The target is a putative pre-16S rRNA nuclease from Bacillota, possibly one domain of it: MKILAVDLGDTRTGLAVSDDSEFLASPVCIITERNKDVLLEKITDQAKQLGVCALVMGYPRNMDGSAGPRAQLCAQFAERLKESTGLPVTLWDERCTTVVATGYLNTTNVRGKKRKAVMDAAAASIILQDYLDYRRNQNR

The starting design is a 72-residue minibinder: DDENDEVFFVMFQIHAARLLRLAREHRRQGGRDPRLSREIREIARYLARQARKRGNPRARRLFREVIRFLAQ

Modelled complex:
């Protein structure tokens, strides 16, 4: 059973997918799209092509745990994804995910536009991997 | 492609870090948790396959260090 992760951005949205065993997350692509209607269609197409059965979406809470305007936008988009794909969509708390991804990128020689593209893709994979680890603990 | 190699190596490093964390936890528990043993083995297989598939020298060096740590 495959799970698709979505790291929603204003312009660049990262996608990652799990293996069939729901154990390892791997990057899929970055969608460069500012129109959220078109973005929704592109993500739905990816979910269909990959044969995923569920989605997880990053949910950027403030460090105190409160939901800000960005988190509200993500929740609204998640509802649209659920309607468009017909699949369950889970919001996943991504506090510190970007910091971890940035830390890994600092050990590489990736700079400029390449760094942003790689970081966006790595962030979606980190979100998904954290979610997969959580699910396995819950399904003991 | 240079960009694809960097994305690959970043993901390789992330999974290597996960493996090392699980291995330390497994040792802390005395090596008796079969779930941790299975997870460590699965990640190690993934890293071995990816290092071989890409031919990336950095990934091969990191994988050798991971294997050395696991053998301790």
């Amino acid at each position: 059973m495959k799970i698709l992760a979505v790291d929603l951005g204003d312009t660049r949205t990262g996608l990652a997918v799990s293996d069939d065993s729901e154990f390892l997350a791997s990057p899929v692509c970055i969608i460069t799209e500012r129109n959220k209607d078109v973005l929704l269609e592109k993500i739905t197409d990816q979910a269909k092509q990959l044969g995923v059965c569920a989605l997880v979406m990053g949910y950027p809470r403030n460090m105190d745990g409160s939901a800000g305007p960005r988190a509200q936008l993500c929740a609204q988009f998640a509802e649209r994804l659920k309607e468009s794909t017909g699949l369950p969509v889970t919001l996943w708390d991504e506090r510190c995910t970007t910091v971890v991804a940035t830390g890994y990128l600092n050990t590489t020689n990736v700079r400029g536009k390449k760094r942003k593209a790689v970081m966006d893709a790595a962030a979606a994979s980190i979100i998904l991997q954290d979610y997969l680890d959580y699910r396995r603990n819950q399904n003991r | 492609d240079d960009e694809n190699d960097e994305v690959f190596f970043v993901m390789f490093q992330i999974h290597a870090a996960r493996l090392l964390r699980l291995a330390r936890e497994h040792r802390r528990q005395g090596g008796r948790d079969p779930r941790l043993s299975r997870e460590i083995r699965e990640i190690a297989r993934y890293l071995a396959r990816q290092a071989r598939k890409r031919g990336n020298p950095r990934a091969r060096r990191l994988f050798r260090e991971v294997i050395r740590f696991l053998a301790q």

The site combines a strand of the target, from Leu24 to Ile30, with helices bearing Tyr104, Val118, Ala122 and Ile126. The binder's first helix lies across both, with its His15 hydrogen-bonded to the backbone of target Ala25. Its second helix covers target Phe23 and Leu24, while target Asp133, Arg136 and Arg140 add charge to the site.

Every structure here is modelled, and every effect comes from comparing predicted interfaces rather than from measurement. Each variant adds mutations to the working design, the best binder so far.

What does p.Met11Ser do? The binder's methionine, in the first helix, rests against target Pro27 and Ser125.

Result: Computed binding is about level, so the working design keeps Met11. Serine touches target Pro27 but not Ser125. New contacts elsewhere, such as binder Val10 with target Ala122, may offset the loss.

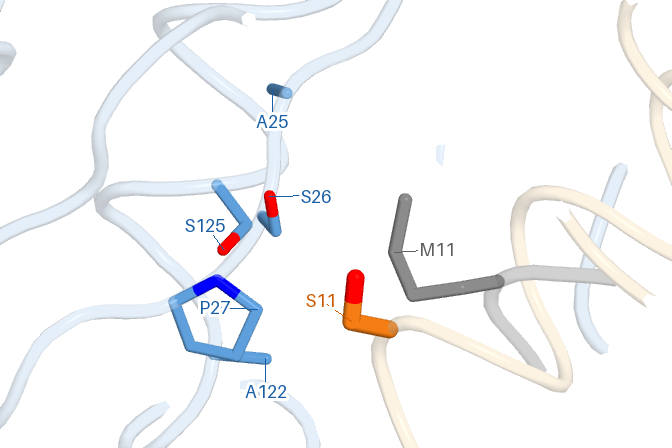
Close-up of p.Met11Ser near target Pro27 and Ser125, with the old side chain gray, the new one orange and target residues blue. Only one of the repeated predictions is pictured each time, with dashes for its possible hydrogen bonds; the description keeps to bonds found in a majority of the models.

How does p.Gln13Lys + p.Ile14Val fare? Binder Gln13 grazes target Tyr104, Thr107 and Thr108, while binder Ile14 lies against target Tyr104 and Ile126.

Result: Predicted binding hardly changes, and neither mutation is kept. The model cannot place this variant reliably, so its contacts offer no explanation.

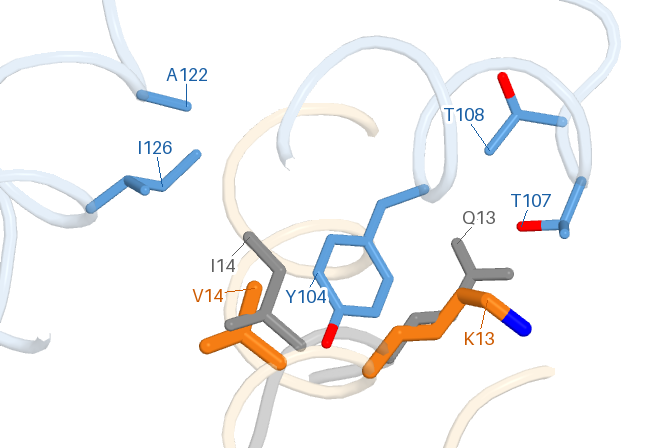
The pair p.Gln13Lys + p.Ile14Val beside target Tyr104, Thr107, Thr108 and Ile126.

What follows from removing a charge with p.Glu3Gln? The glutamate only brushes target Lys114, Ala117 and Val118.

Result: The variant is predicted to bind about as well, and binder Glu3 stays. The pose is again uncertain, leaving the glutamine's role unclear.

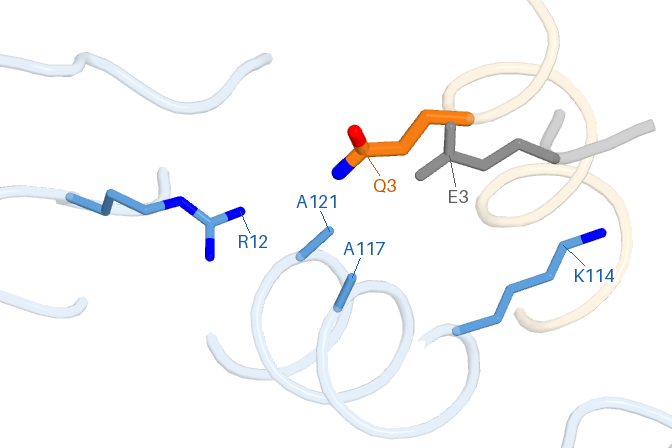
The mutation p.Glu3Gln with target Arg12, Lys114, Ala117 and Ala121.

What about p.Glu6Met + p.Glu39Asp? Binder Glu6 touches target Val110. In the second helix, binder Glu39 leans on target Phe23 and forms a salt bridge with target Arg136.

Result: Computed binding goes up, and both mutations enter the working design. Methionine meets target Val118, while aspartate preserves the contacts of the glutamate it replaces. Binder Arg18 also no longer sits close to the like charge of target Arg136. A better nonpolar match or less repulsion could explain the gain, but neither mutation is tested alone.

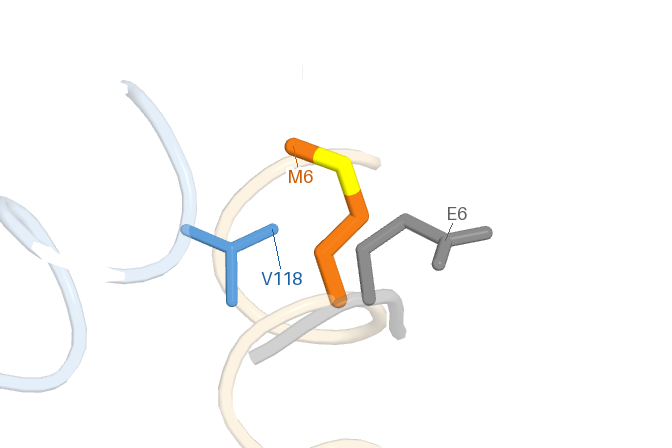
The mutation p.Glu6Met beside target Val118, with the old binder laid onto the new pose.

How does the interface respond to p.Val7Glu + p.Ile14Lys? Binder Val7 now sits against target Pro27, Ala121 and Ala122, and binder Ile14 against target Tyr104.

Result: This variant is predicted to bind much more weakly and is dropped. No dependable pose emerges. Burying a charge against nonpolar groups strips away its water without supplying a partner, a plausible cost at either position.

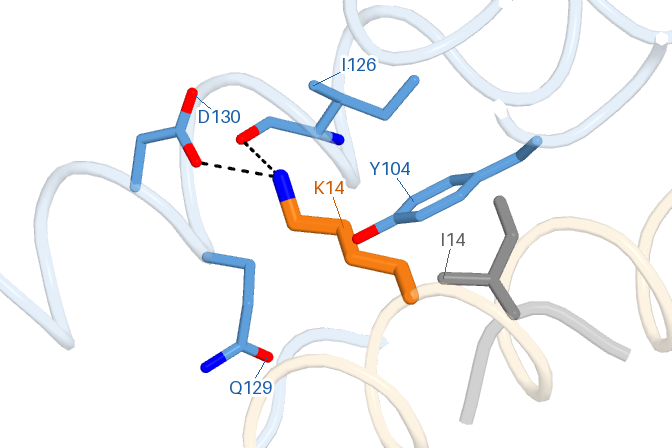
The mutation p.Ile14Lys with target Tyr104, Ile126, Gln129 and Asp130.

What happens with p.Val7Ala? It trims the branched side chain facing target Pro27, Ala121 and Ala122 to a methyl group.

Result: Computed binding goes up sharply, and the working design takes Ala7. Alanine retains the same partners, binder Met6 gains target Ala121, and binder Arg18 leaves target Gln129. Space here is probably tight, so a smaller side chain may let the helix settle more comfortably.

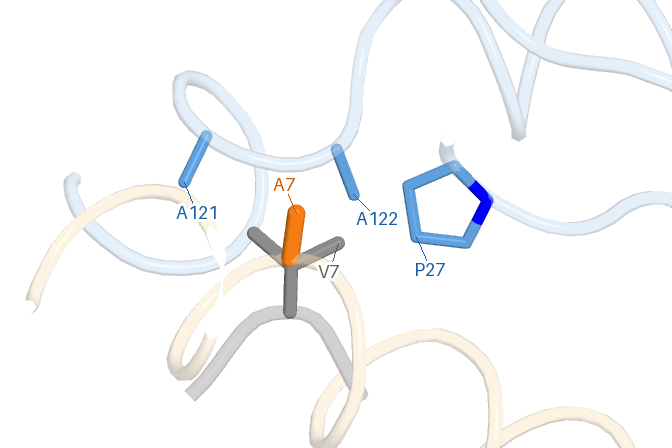
The mutation p.Val7Ala facing target Pro27, Ala121 and Ala122.

What is the effect of p.Ile14Tyr? It puts an aromatic ring where isoleucine touches target Tyr104.

Result: The variant is predicted to bind more weakly, so binder Ile14 remains. Tyrosine reaches target Val100 and Gln129 as well as Tyr104. Among other rearrangements, however, binder Met6 loses target Ala121 and binder Val10 loses target Val118. The bulky ring may win its contacts at the expense of the rest of the helix.

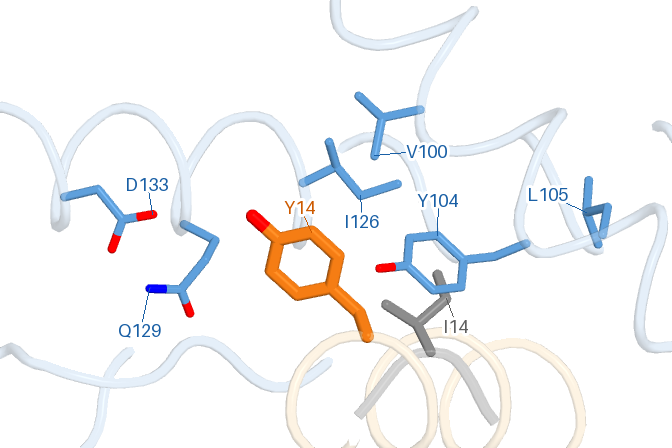
The mutation p.Ile14Tyr among target Val100, Tyr104 and Gln129.

How does p.Tyr46His compare? This second-helix tyrosine lies against target Leu24 and hydrogen-bonds to target Ser26.

Result: Tighter binding is predicted, and His46 joins the working design. Histidine keeps the contact with target Leu24 but loses the hydrogen bond. The contacts do not explain the gain, though the smaller ring may fit more easily.

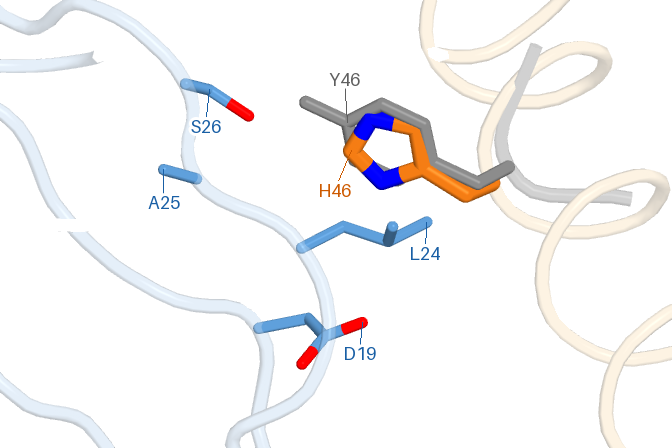
The mutation p.Tyr46His near target Asp19, Leu24 and Ser26.

What comes of p.Ile14Met + p.Arg18Leu? Binder Ile14 touches target Tyr104, and binder Arg18, a turn further along, forms a salt bridge with target Asp133.

Result: Computed binding goes down steeply, and the pair is discarded. The binder shifts, with methionine spreading over target Tyr104, Ser125, Ile126 and Gln129, and leucine also meeting Gln129. The bridge to target Asp133 disappears, as does the one between binder Asp39 and target Arg136. Those losses probably outweigh the added packing, although the mutations' separate effects are unknown.

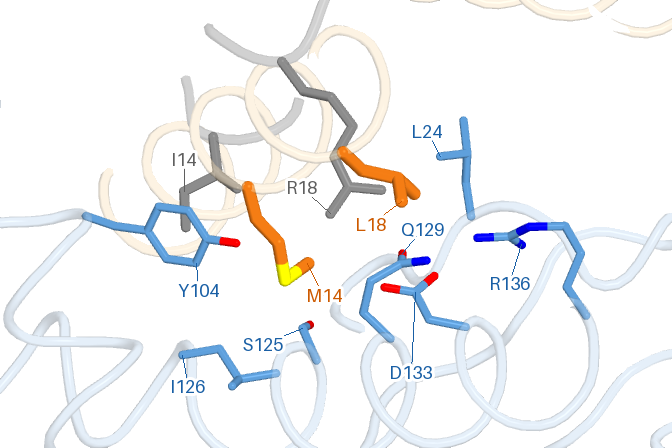
The pair p.Ile14Met + p.Arg18Leu with target Tyr104, Gln129, Asp133 and Arg136.

Where does p.Val10Phe + p.Glu42His lead? Binder Val10 contacts target Val118, while binder Glu42, in the second helix, rests on target Phe23.

Result: The variant is predicted to bind more tightly and becomes the working design. Phenylalanine fills a largely nonpolar hollow lined by target Tyr104, Leu105, Thr108, Val110, Val118, Ala122 and Ile126. Histidine stays on target Phe23 and adds a hydrogen bond to target Asp19. Both the filled space and the new polar partnership plausibly help, but the credit cannot be divided.

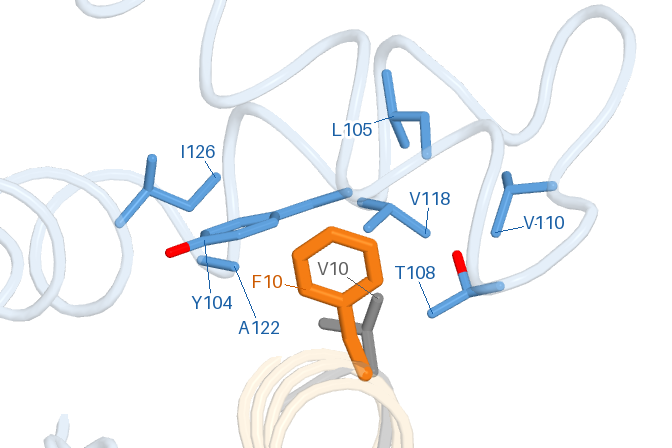
The mutation p.Val10Phe with target Tyr104, Leu105, Val118 and Ile126.

What does p.Ala7Leu + p.Arg35Phe bring? Binder Ala7 faces target Pro27, Ala121 and Ala122. Binder Arg35, in the second helix, touches target Arg140 and lies near target Arg136, both positive like itself.

Result: Much weaker binding is predicted, and neither mutation is adopted. Leucine has the same partners as alanine, while the new phenylalanine finds no lasting contact. Binder Phe10, Met11 and Ile14 lose target Thr108, Gln129 and Thr107, respectively. Leucine may wedge the helix outward, consistent with alanine's advantage over valine, though removing the arginine could also matter.

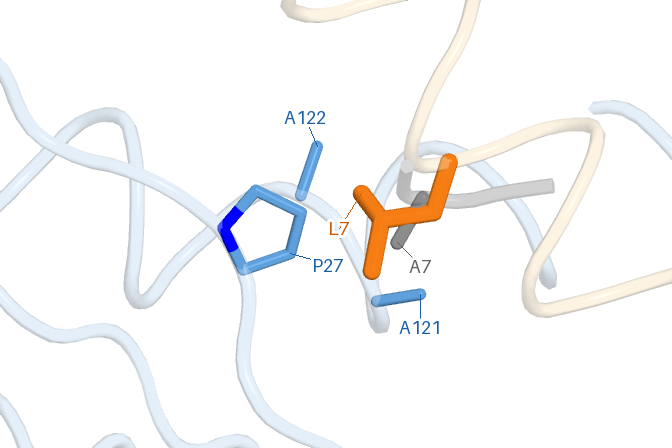
The mutation p.Ala7Leu facing target Pro27, Ala121 and Ala122.

How does p.Asn4Phe turn out? The asparagine, early in the first helix, skims target Pro27, Val28 and Cys29.

Result: Computed binding holds about steady, and binder Asn4 stays. The ring makes fuller contact with the same stretch of strand, but may remain too exposed to contribute much.

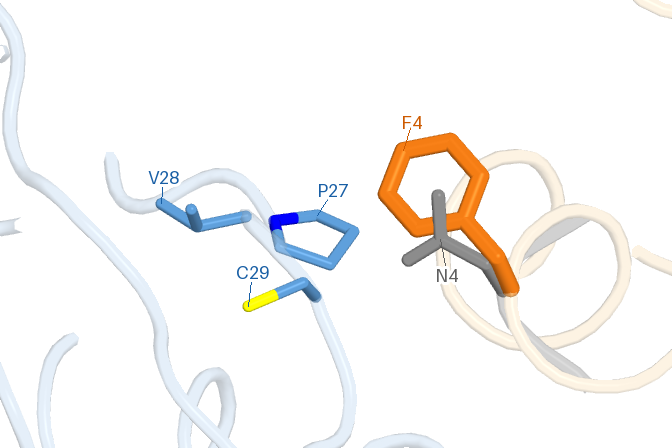
The mutation p.Asn4Phe along target Pro27, Val28 and Cys29.

What about p.Glu3Asp + p.Ile14Leu? Binder Glu3 now forms a salt bridge with target Arg12 and touches target Ile30. Binder Ile14 meets target Tyr104, Thr107 and Thr108.

Result: Predicted binding is much the same, leaving the working design unchanged. Aspartate keeps the bridge and trades target Ile30 for Ala121, while leucine retains only target Tyr104. A new hydrogen bond from binder Asn4 to the backbone of target Val28 may help balance the lost packing.

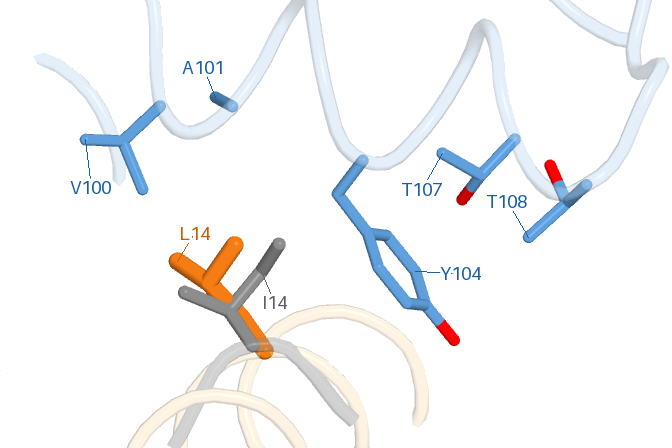
The mutation p.Ile14Leu near target Tyr104, Thr107 and Thr108.

What happens with p.Glu3Asp + p.Phe9Met? Binder Glu3 engages target Arg12 and Ile30, whereas binder Phe9, also in the first helix, has no consistent target partner.

Result: Computed binding barely moves, and the pair is set aside. Aspartate again pairs with target Arg12 and touches target Ala121, while methionine stays out of contact. Either acidic side chain seems adequate for the bridge.

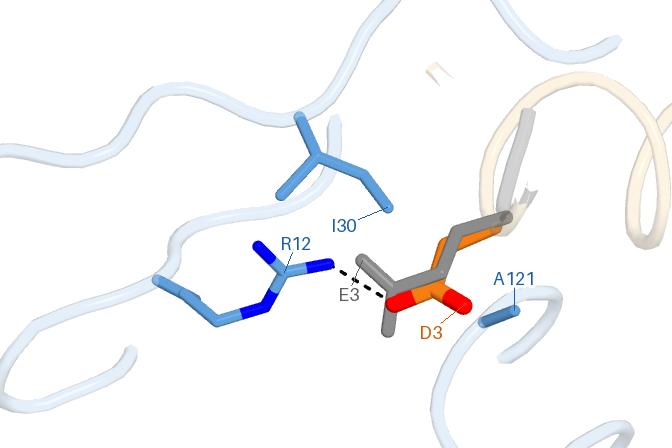
The mutation p.Glu3Asp with target Arg12, Ile30 and Ala121.

What does adding a charge through p.Gln50Glu do? This second-helix glutamine makes only glancing contact with target Ser26.

Result: The variant is predicted to bind about equally well and is not kept. Glutamate finds no stable partner, suggesting that this position is peripheral.

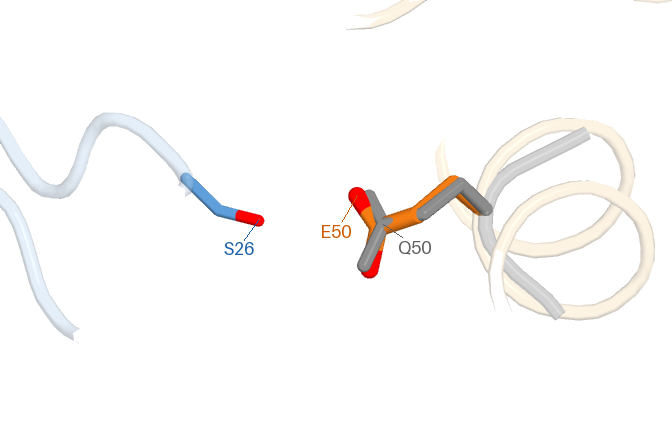
The mutation p.Gln50Glu near target Ser26.

How does the combination p.Glu3Asp + p.Asn4Phe behave? The glutamate contacts target Arg12 and Ile30, and the asparagine lightly touches target Pro27, Val28 and Cys29.

Result: Computed binding is essentially unchanged, and neither mutation is carried forward. Aspartate meets target Arg12 and Ala121, and the ring lies along the strand. Both repeat their earlier contacts, with no sign of cooperation.

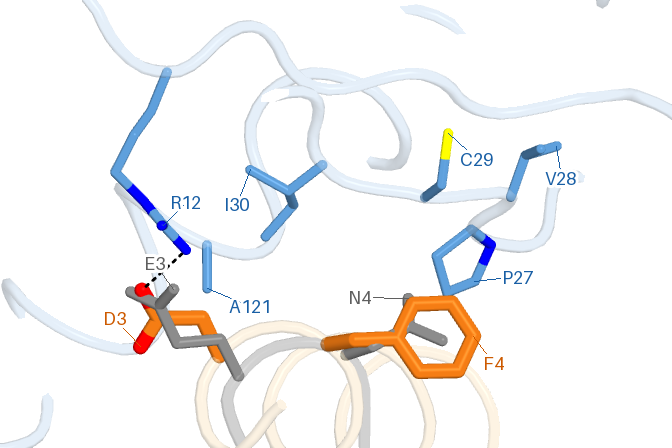
The pair p.Glu3Asp + p.Asn4Phe with target Arg12, Pro27 to Ile30, and Ala121.

What is the outcome of p.Asn4Phe + p.Ile67Val? Binder Asn4 brushes the target strand, while binder Ile67, in the third helix, makes no regular target contact.

Result: Predicted binding stays level, so the working design stands. Phenylalanine again covers target Pro27, Val28 and Cys29, and binder Glu3 gains target Ala121. Valine stays off the interface, probably too remote to matter.

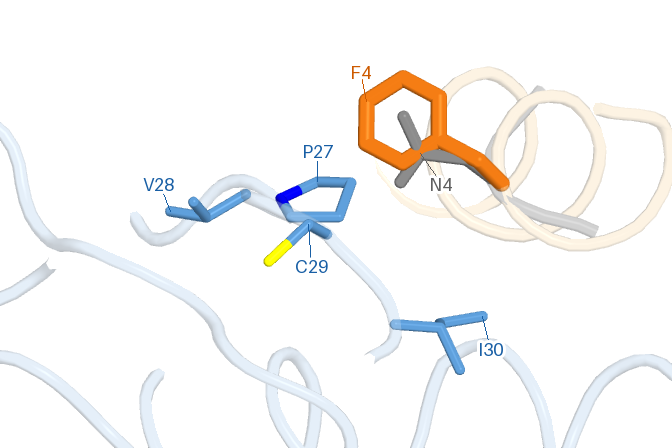
The mutation p.Asn4Phe beside target Pro27 to Ile30.

How does p.Phe10Asp + p.Ile43Met fare? Binder Phe10 occupies the hollow around target Tyr104, Val118 and Ile126, and binder Ile43, in the second helix, lies against target Phe23 and Leu24.

Result: Computed binding goes down by a wide margin, and the variant is rejected. Its pose is too uncertain to read. Exchanging a large ring for a small charged group in a nonpolar hollow is a likely cause, but the methionine may contribute.

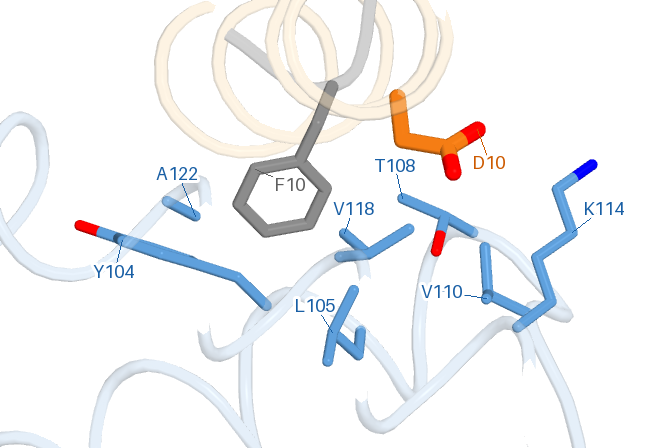
The mutation p.Phe10Asp with target Tyr104, Leu105, Val110 and Val118.

What does p.Asn4Tyr + p.Ile67Val do? Binder Asn4 just reaches target Pro27, Val28 and Cys29, and binder Ile67 lacks a steady target partner.

Result: About the same binding is predicted, and the pair is not retained. Tyrosine rests on target Pro27 and Val28, while valine remains uninvolved. As with phenylalanine, covering this part of the strand seems to earn little.

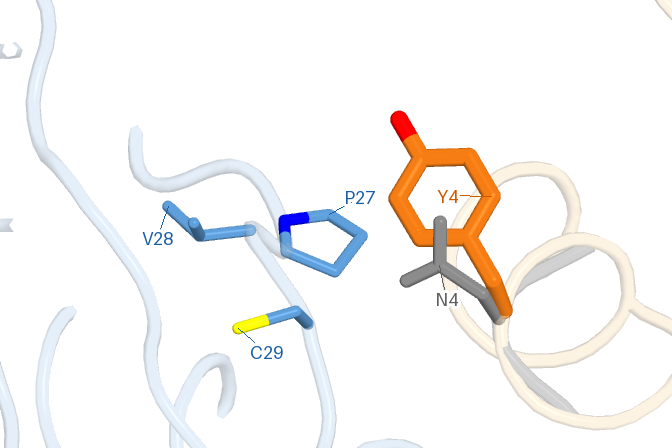
The mutation p.Asn4Tyr along target Pro27, Val28 and Cys29.

The best design overall carries p.Glu6Met + p.Val7Ala + p.Val10Phe + p.Glu39Asp + p.Glu42His + p.Tyr46His. It is predicted to bind much more tightly than the starting design, and its interface is modelled with confidence.

Its sequence is: DDENDMAFFFMFQIHAARLLRLAREHRRQGGRDPRLSRDIRHIARHLARQARKRGNPRARRLFREVIRFLAQ

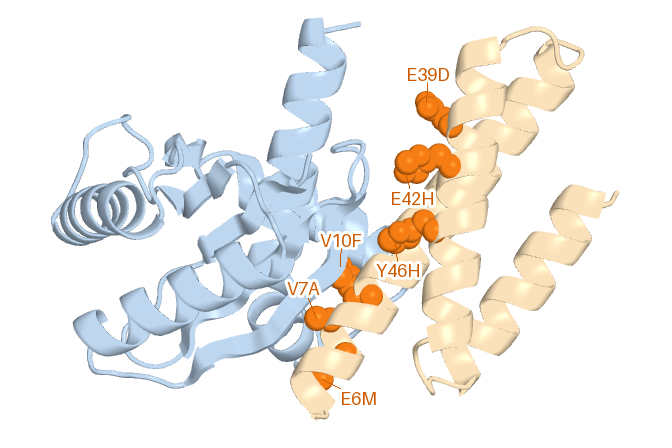
The whole final complex, with the target pale blue, the binder pale orange and side chains that differ from the start as orange spheres.

Against this target, the predictions favor a first helix with a nonpolar face of carefully matched sizes. That means a small alanine at binder position 7 against target Pro27, Ala121 and Ala122, a large phenylalanine at 10 in the hollow, and a medium aliphatic residue such as isoleucine at 14 beside target Tyr104. Binder Met6 and Met11 extend this face, though serine is tolerated at 11.

In the favored design, binder Asp39, His42, Ile43 and His46 cover target Phe23 and Leu24, with histidine preferred to tyrosine at 46. Salt bridges link binder Glu3, Arg18 and Asp39 to target Arg12, Asp133 and Arg136, respectively. Binder His15 hydrogen-bonds to the backbone of target Ala25, and binder His42 to target Asp19.

The changes tried at binder positions 3, 4, 9, 13, 50 and 67 make little computed difference. The predictions argue against tyrosine at 14 and valine at 7. From paired mutations, and so less certainly, they also discourage leucine at 7, charges at 7, 10 or 14, and giving up the salt bridge at 18.